The target was a DUF1330 domain-containing protein from Alphaproteobacteria, and the sequence used may be a single domain of it.

Target sequence: MVMRISGFAGVVCAGLLSAACASVGDTAPVAASPAAETAPAYMLVLGQIHDRDAFMAGYASKLAPLYEKYGGTYLAVTGGPSVEILEGDYSAASVVIGKWKNMEAARAFWNSPEYAPLKAARIDNQWGDFDVILVQGLPEPD

Starting binder, an 86-residue minibinder: SGYALYKMMRSKKMRELLRELRDNPDDEEIKRRILEYVRERKEKGDGDEEYDDDDEEAQDEAMYYYFMIPSRFPELFRQMLEILDQ

The two are predicted to dock like this:
Amino acid sequence: MVMRISGFAGVVCAGLLSAACASVGDTAPVAASPAAETAPAYMLVLGQIHDRDAFMAGYASKLAPLYEKYGGTYLAVTGGPSVEILEGDYSAASVVIGKWKNMEAARAFWNSPEYAPLKAARIDNQWGDFDVILVQGLPEPD
Amino acid sequence: SGYALYKMMRSKKMRELLRELRDNPDDEEIKRRILEYVRERKEKGDGDEEYDDDDEEAQDEAMYYYFMIPSRFPELFRQMLEILDQ
């Protein structure tokens, strides 16, 4: 009996799965239920800043009012030296973690008309390359 | 004006003041000294400022403070921006 990778894809999903992708990640309506929207959301920005001066001048220095308007708070911001790789092959030097009141607030910021031109400027000028991941957090007590 | 503040936070003098504030968050004298430095630099420009655009560690430290100050010291951040926007 060769324990052949039976359900390798399923095991990987289940092994790394938190509540957001329950048994299958398909239609986990309970996790996305409107009645459970008291949970915060976390936005993880992982990647590389290519031109820090231009990145700050044209993009990052302008974000604080939008975070305030849409209910975001920075939890971690680093350009690289503060990042310790304890395991794995992460090589990008920049990590930002933002906390939002809930998933709806984070989406409102991301899709806002105020953010759109800032995002376009960052991308079109290649000031940095990032993966941006939005995750619903665990429920918090009232 | 946010970019001007970030550039100022890259200076050796401002980074020293911000480290003192980090280590002594309730010290109002340090906050006053920070505001005085901001006023001085606005009036004089960036003449004798000690900073290095190639110093990656100083740039990262300044970026950290640019986001930490409004999180922990929001009134100080507002006052700094108000001075620069006059």
């Amino acid at each position: 009996m060769v324990m052949r990778i039976s359900g390798f894809a399923g095991v990987v999903c289940a092994g790394l799965l938190s509540a957001a992708c329950a048994s299958v990640g398909d239609t986990a309506p309970v996790a996305a239920s409107p009645a459970a929207e008291t949970a915060p959301a976390y936005m993880l920005v992982l990647g590389q800043i290519h031109d820090r001066d231009a990145f700050m001048a044209g993009y990052a220095s302008k974000l604080a009012p939008l975070y305030e308007k849409y209910g975001g708070t920075y939890l971690a911001v680093t350009g690289g030296p503060s990042v310790e790789i304890l395991e794995g092959d992460y090589s990008a030097a920049s990590v930002v973690i933002g906390k939002w009141k809930n998933m709806e607030a984070a989406r409102a910021f991301w899709n806002s008309p105020e953010y759109a031109p800032l995002k376009a400027a960052r991308i079109d000028n290649q000031w940095g390359d990032f993966d941006v991941i939005l995750v619903q957090g665990l429920p918090e007590p009232d | 004006s946010g970019y001007a503040l970030y550039k100022m936070m890259r200076s050796k003098k401002m980074r020293e003041l911000l480290r003192e504030l980090r280590d002594n968050p309730d010290d109002e004298e340090i906050k006053r000294r920070i505001l005085e430095y901001v006023r001085e630099r606005k009036e004089k420009g960036d003449g004798d400022e000690e900073y290095d655009d190639d110093d990656e560690e100083a740039q990262d430290e300044a970026m950290y403070y640019y986001f930490m100050i409004p999180s922990r010291f929001p009134e100080l951040f507002r006052q700094m921006l108000e001075i620069l926007d006059q």

The site on the target spanned helical residues (R52, D53, F55, M56, A57, A60, S61, A64), strand residues (I49, T73, Y74, L75, V77) and a loop (G79, G80, P81). The binder faced it with helices 1 and 4. All structures and binding effects described here were computed, and none was observed experimentally. Each variant was built on the reference, the best design up to that point, and compared with it. Swaps always refer to the binder.

The first variant was D60Y, in helix 4, where the aspartate had rested against target G79 and hydrogen-bonded to its backbone. It came out level in the prediction and was not kept. The tyrosine lay against target R52, G79 and G80 and bonded to the backbone of target A93, while binder Y3 lost its hydrogen bond to target D53. Gains and losses may have cancelled.

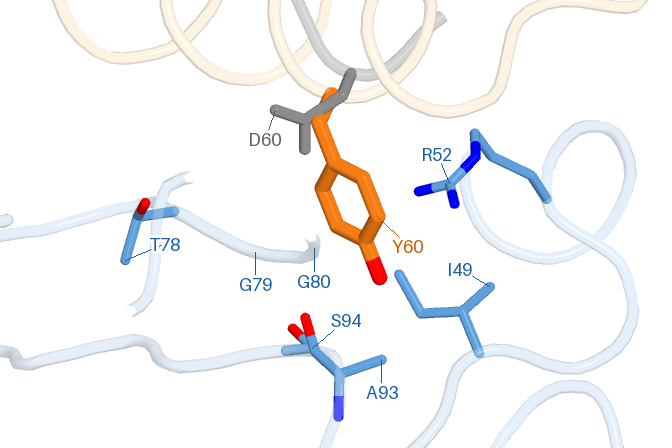
D60Y near target R52, G79, G80 and A93, with the old side chain in gray, the new one in orange and target residues in blue. These views use one predicted model apiece and draw its polar contacts as dashes; the text follows the consensus of the predictions, so the two can differ.

In G2N+Y6K+D60E, the glycine had grazed target S61, the tyrosine had leaned on target M56, and the aspartate had met target G79. The variant was expected to reduce affinity. No reliable pose emerged, so the cause could not be traced to any one swap.

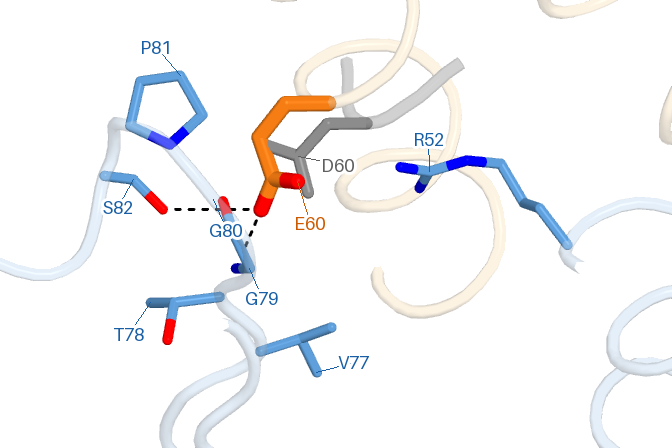
D60E beside target R52 and the G79–P81 loop.

F67H replaced a helix 4 phenylalanine that had covered target A60, Y74 and V77. Predicted affinity was essentially unchanged, and the reference stood. Histidine still reached target Y74 and V77 but not A60, suggesting that a smaller, more polar ring could serve here.

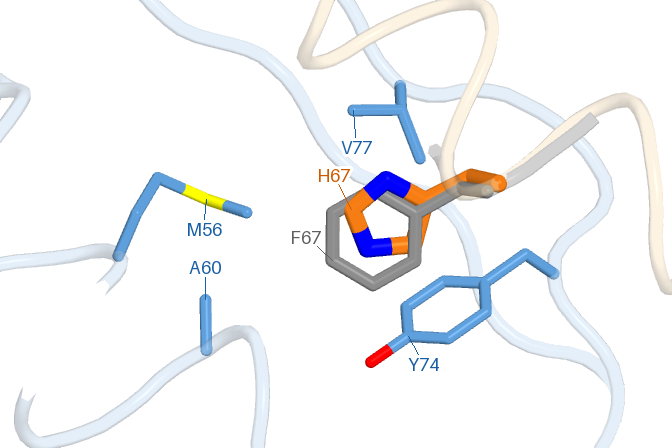
F67H with target M56, A60, Y74 and V77.

G2K+Y6F+Y66I changed the glycine near target S61 and two tyrosines that had pressed on target M56. Binder Y66 had also touched target S61 and hydrogen-bonded to its backbone. This variant fell far behind in the prediction and could not be placed confidently. Isoleucine has no hydroxyl and less reach than tyrosine, a plausible cost, but its effect was not isolated.

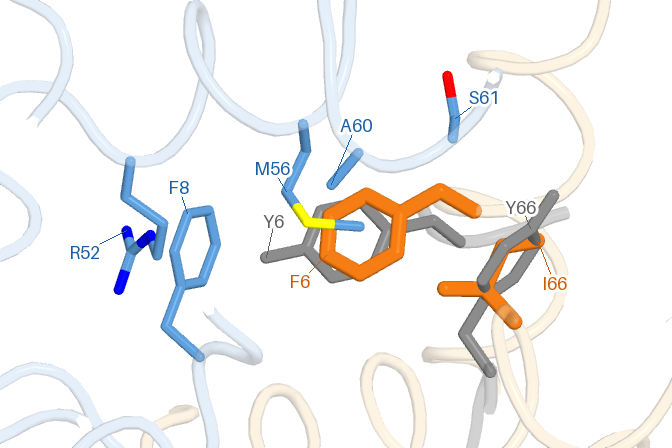
Y66I and Y6F around target M56, A60 and S61.

Y6H+R10E+D60Q altered the tyrosine on target M56, an arginine salt-bridged to target D53, and the aspartate at target G79. The prediction put it about even with the reference, which stayed. Histidine held the contact with target M56, and glutamine kept the backbone bond to target G79 while also touching R52. The glutamate set a like charge beside target D53, so the original salt bridge appeared dispensable, unless the other swaps compensated.

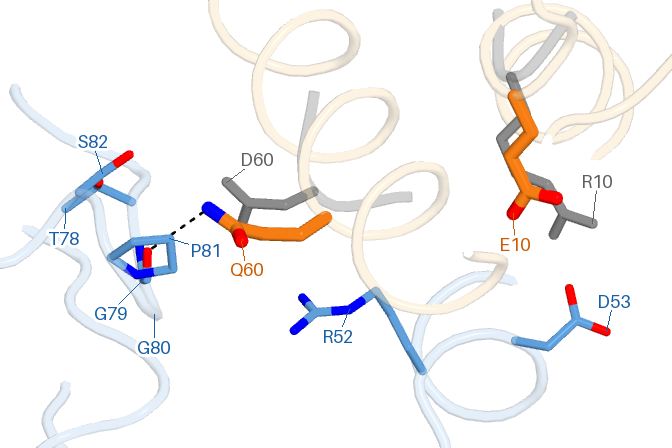
D60Q and R10E with target R52, D53 and G79.

R10N+E56P+F67Q involved that same bridging arginine, a glutamate that had only brushed target R52, and the phenylalanine over target A60, Y74 and V77. No appreciable change in affinity was expected, and the swaps were set aside. Asparagine found no lasting contact, proline remained at the fringe of target R52, and glutamine lay on target Y74 and V77. Binder K7 took up a salt bridge with target D53, perhaps standing in for the arginine.

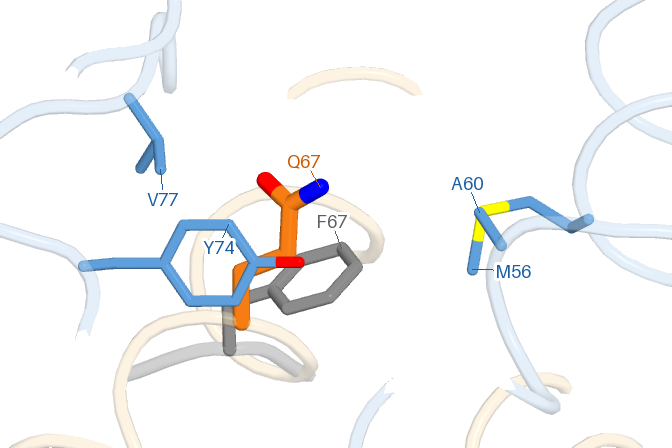
F67Q facing target M56, A60, Y74 and V77.

Next was Y3K+Y6M+E56R. Binder Y3 had hydrogen-bonded to target D53 and rested on D53, M56 and A57, binder Y6 had touched target M56, and binder E56 had sat near target R52. A large reduction in affinity was expected. The binding arrangement was too uncertain to read, though removing both helix 1 rings and bringing a positive charge toward target R52 could each have contributed.

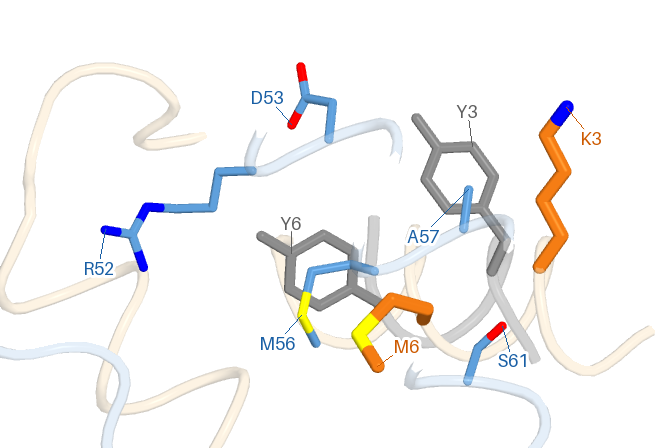
Y3K and Y6M near target D53, M56 and A57.

Y3P alone removed the tyrosine's contacts with target D53, M56 and A57. It finished roughly tied in the prediction and was not adopted. Proline sat against target A57 and K62, while binder Y6 bonded to target D53 and binder R10 and Q59 closed in on it. Other residues apparently could cover for this tyrosine.

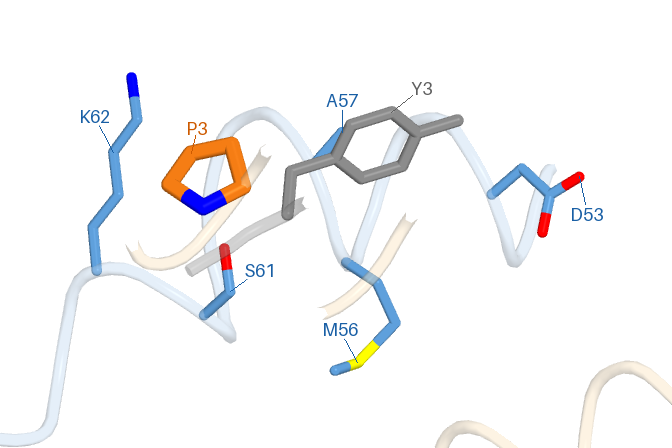
Y3P with target D53, M56, A57 and K62.

K7R+I30L+I69V made conservative swaps in helices 1, 3 and 4, at residues with no persistent target contact. It came out ahead in the prediction and became the reference. None of the new side chains engaged the target steadily either, so their contacts did not explain the gain. In this reference, binder E56 formed a salt bridge with target R52, and binder F67 also reached target M56.

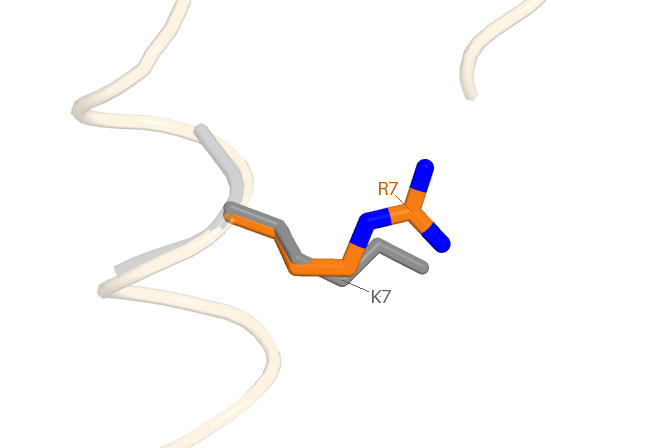
K7R, with no target residue close enough to be drawn.

Y6D+E56F+F67E replaced the tyrosine on target M56, the glutamate paired with target R52, and the phenylalanine on target M56, A60, Y74 and V77. The prediction left it far behind, without a dependable pose. Burying carboxylates against nonpolar surface is usually costly, and phenylalanine cannot form a salt bridge, but these possible causes could not be separated.

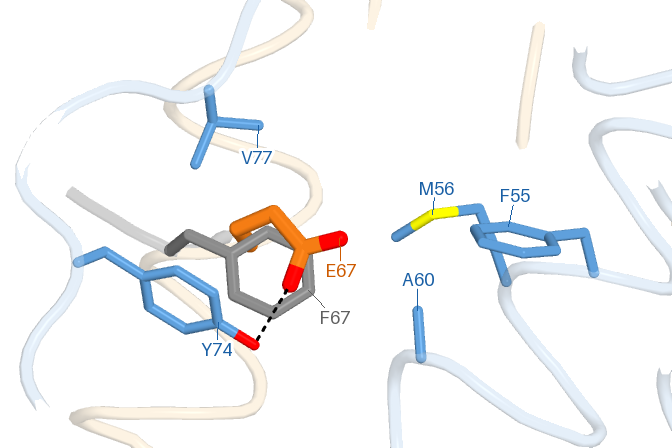
F67E among target F55, M56, A60, Y74 and V77.

Q59L changed a helix 4 glutamine that had made only glancing contact with target R52. This single swap was expected to enhance affinity and was carried forward. Leucine settled against target R52, probably using the hydrocarbon portion of the arginine as a nonpolar surface. Binder D60 and M63 also gained contact with target T78, the aspartate through a hydrogen bond as well as packing.

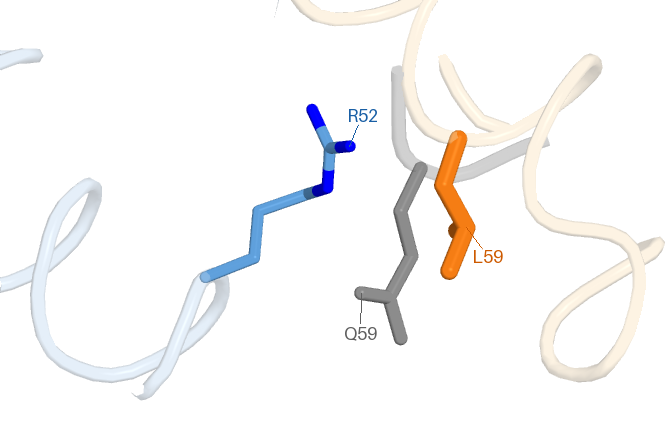
Q59L next to target R52.

In E56R+E57Y, the first glutamate had been salt-bridged to target R52 and the second had skimmed target P81. The pair came out behind in the prediction. The arginine only grazed target P81, and binder Y3 lost its bond to target D53, although the new tyrosine lay on target P81 and binder D60 gained contact with target G79. The added packing probably failed to repay the lost polar interactions.

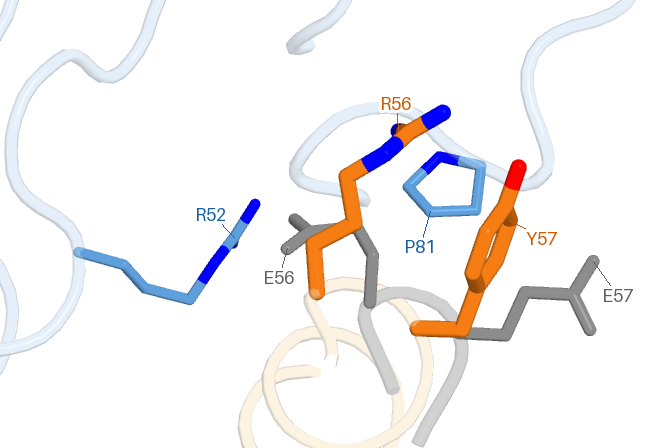
E56R and E57Y with target R52 and P81.

R7Q exchanged the helix 1 arginine introduced earlier, which had no regular partner on the target. It was expected to reduce affinity, so the arginine stayed. Glutamine made only fleeting contact with target D53. A positive charge near that aspartate may have helped at a distance, though this would not establish that arginine was better than the original lysine.

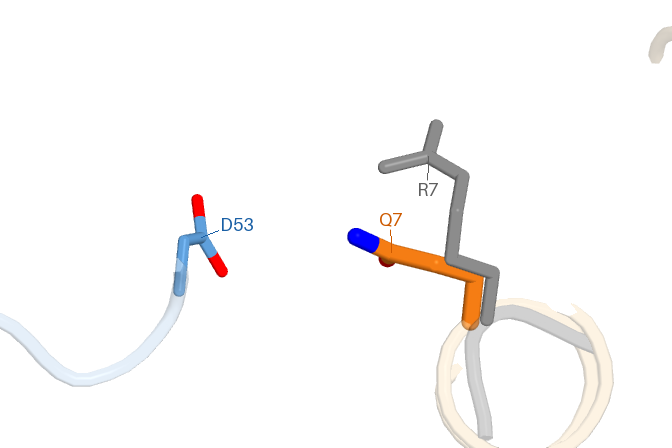
R7Q near target D53.

P70A+L84V replaced a helix 4 proline that had rested on target A64 and a helix 5 leucine with no sustained target contact. The prediction placed this variant ahead, making it the reference. Alanine scarcely reached target A64, valine made no steady contact, and binder D60 gained packing on target G79. Removing a proline may have steadied helix 4, but neither swap was tested alone.

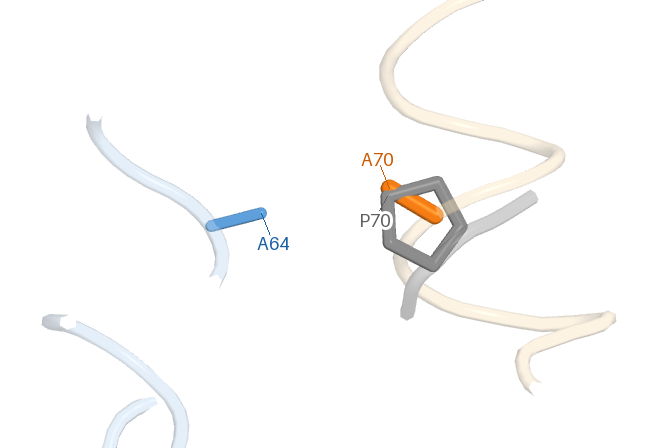
P70A beside target A64.

Y6I+D60P changed the tyrosine on target M56 and the aspartate, which by then lay against target R52 and G79 and formed a salt bridge with R52. Affinity was expected to drop sharply. Isoleucine touched target M56 and S61, and proline kept the packing on target R52 and G79 without the charge pairing. Binder L59 gained contact with target D53, but binder E56 lost its salt bridge, binder Y3 its packing on target D53, and binder Y66 its hold on target M56. Such scattered losses suggested a shifted interface, possibly from proline distorting helix 4.

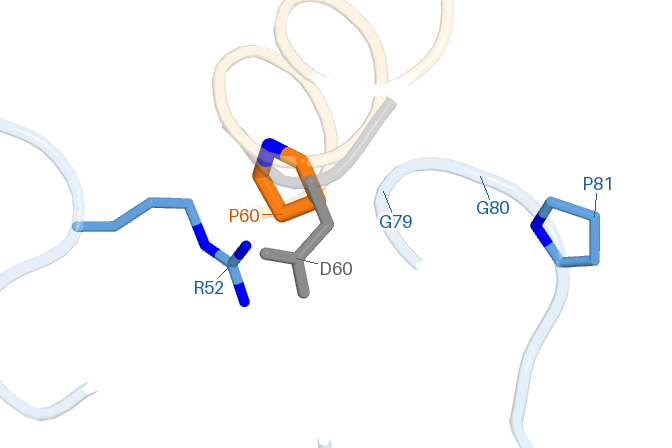
D60P with target R52, G79, G80 and P81.

F67W enlarged the ring that had covered target M56, A60, Y74 and V77. It came out far behind in the prediction. Tryptophan retained target A60, Y74 and V77 and reached L63 and A64, but left M56. Since the smaller histidine and glutamine had been tolerated in an earlier reference, the indole was probably too bulky to sit well here.

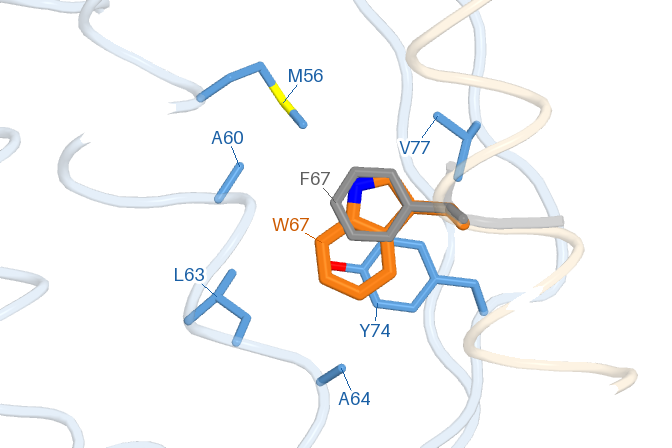
F67W among target M56, A60, L63, A64, Y74 and V77.

The best design overall carried K7R+I30L+Q59L+I69V+P70A+L84V. It came out far ahead of the start in the prediction, with a confidently modelled interface.

Final sequence: SGYALYRMMRSKKMRELLRELRDNPDDEELKRRILEYVRERKEKGDGDEEYDDDDEEALDEAMYYYFMVASRFPELFRQMLEIVDQ

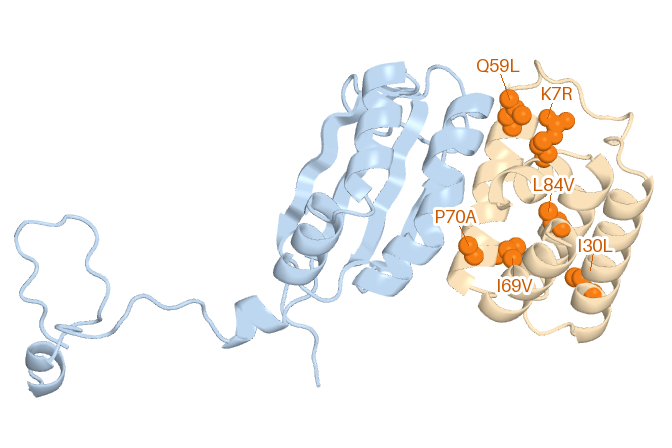
The whole final complex, with the target in pale blue, the binder in pale orange and side chains that differ from the start as orange spheres.

Overall, the predictions favored nonpolar cover around target M56, supplied by binder Y3, Y6, M63, Y66 and F67. Binder M63 also met target I49, while binder Y66 and R72 hydrogen-bonded to the backbone at target S61 and Y74, respectively. Around target R52, the preferred arrangement was leucine at binder position 59, the only gain isolated to one swap, with acidic residues at 56 and 60. Near target D53, a positive side chain at binder position 7 was favored over glutamine, whereas positions 3, 10 and 60 accepted some quite different residues. Binder position 67 suited an uncharged side chain no larger than phenylalanine, and tryptophan there was the clearest thing to avoid. The predictions also argued against arginine at binder position 56, proline at 60, acids against the nonpolar patch and loss of the ring at 6 or 66, although those swaps were only seen in combination with others.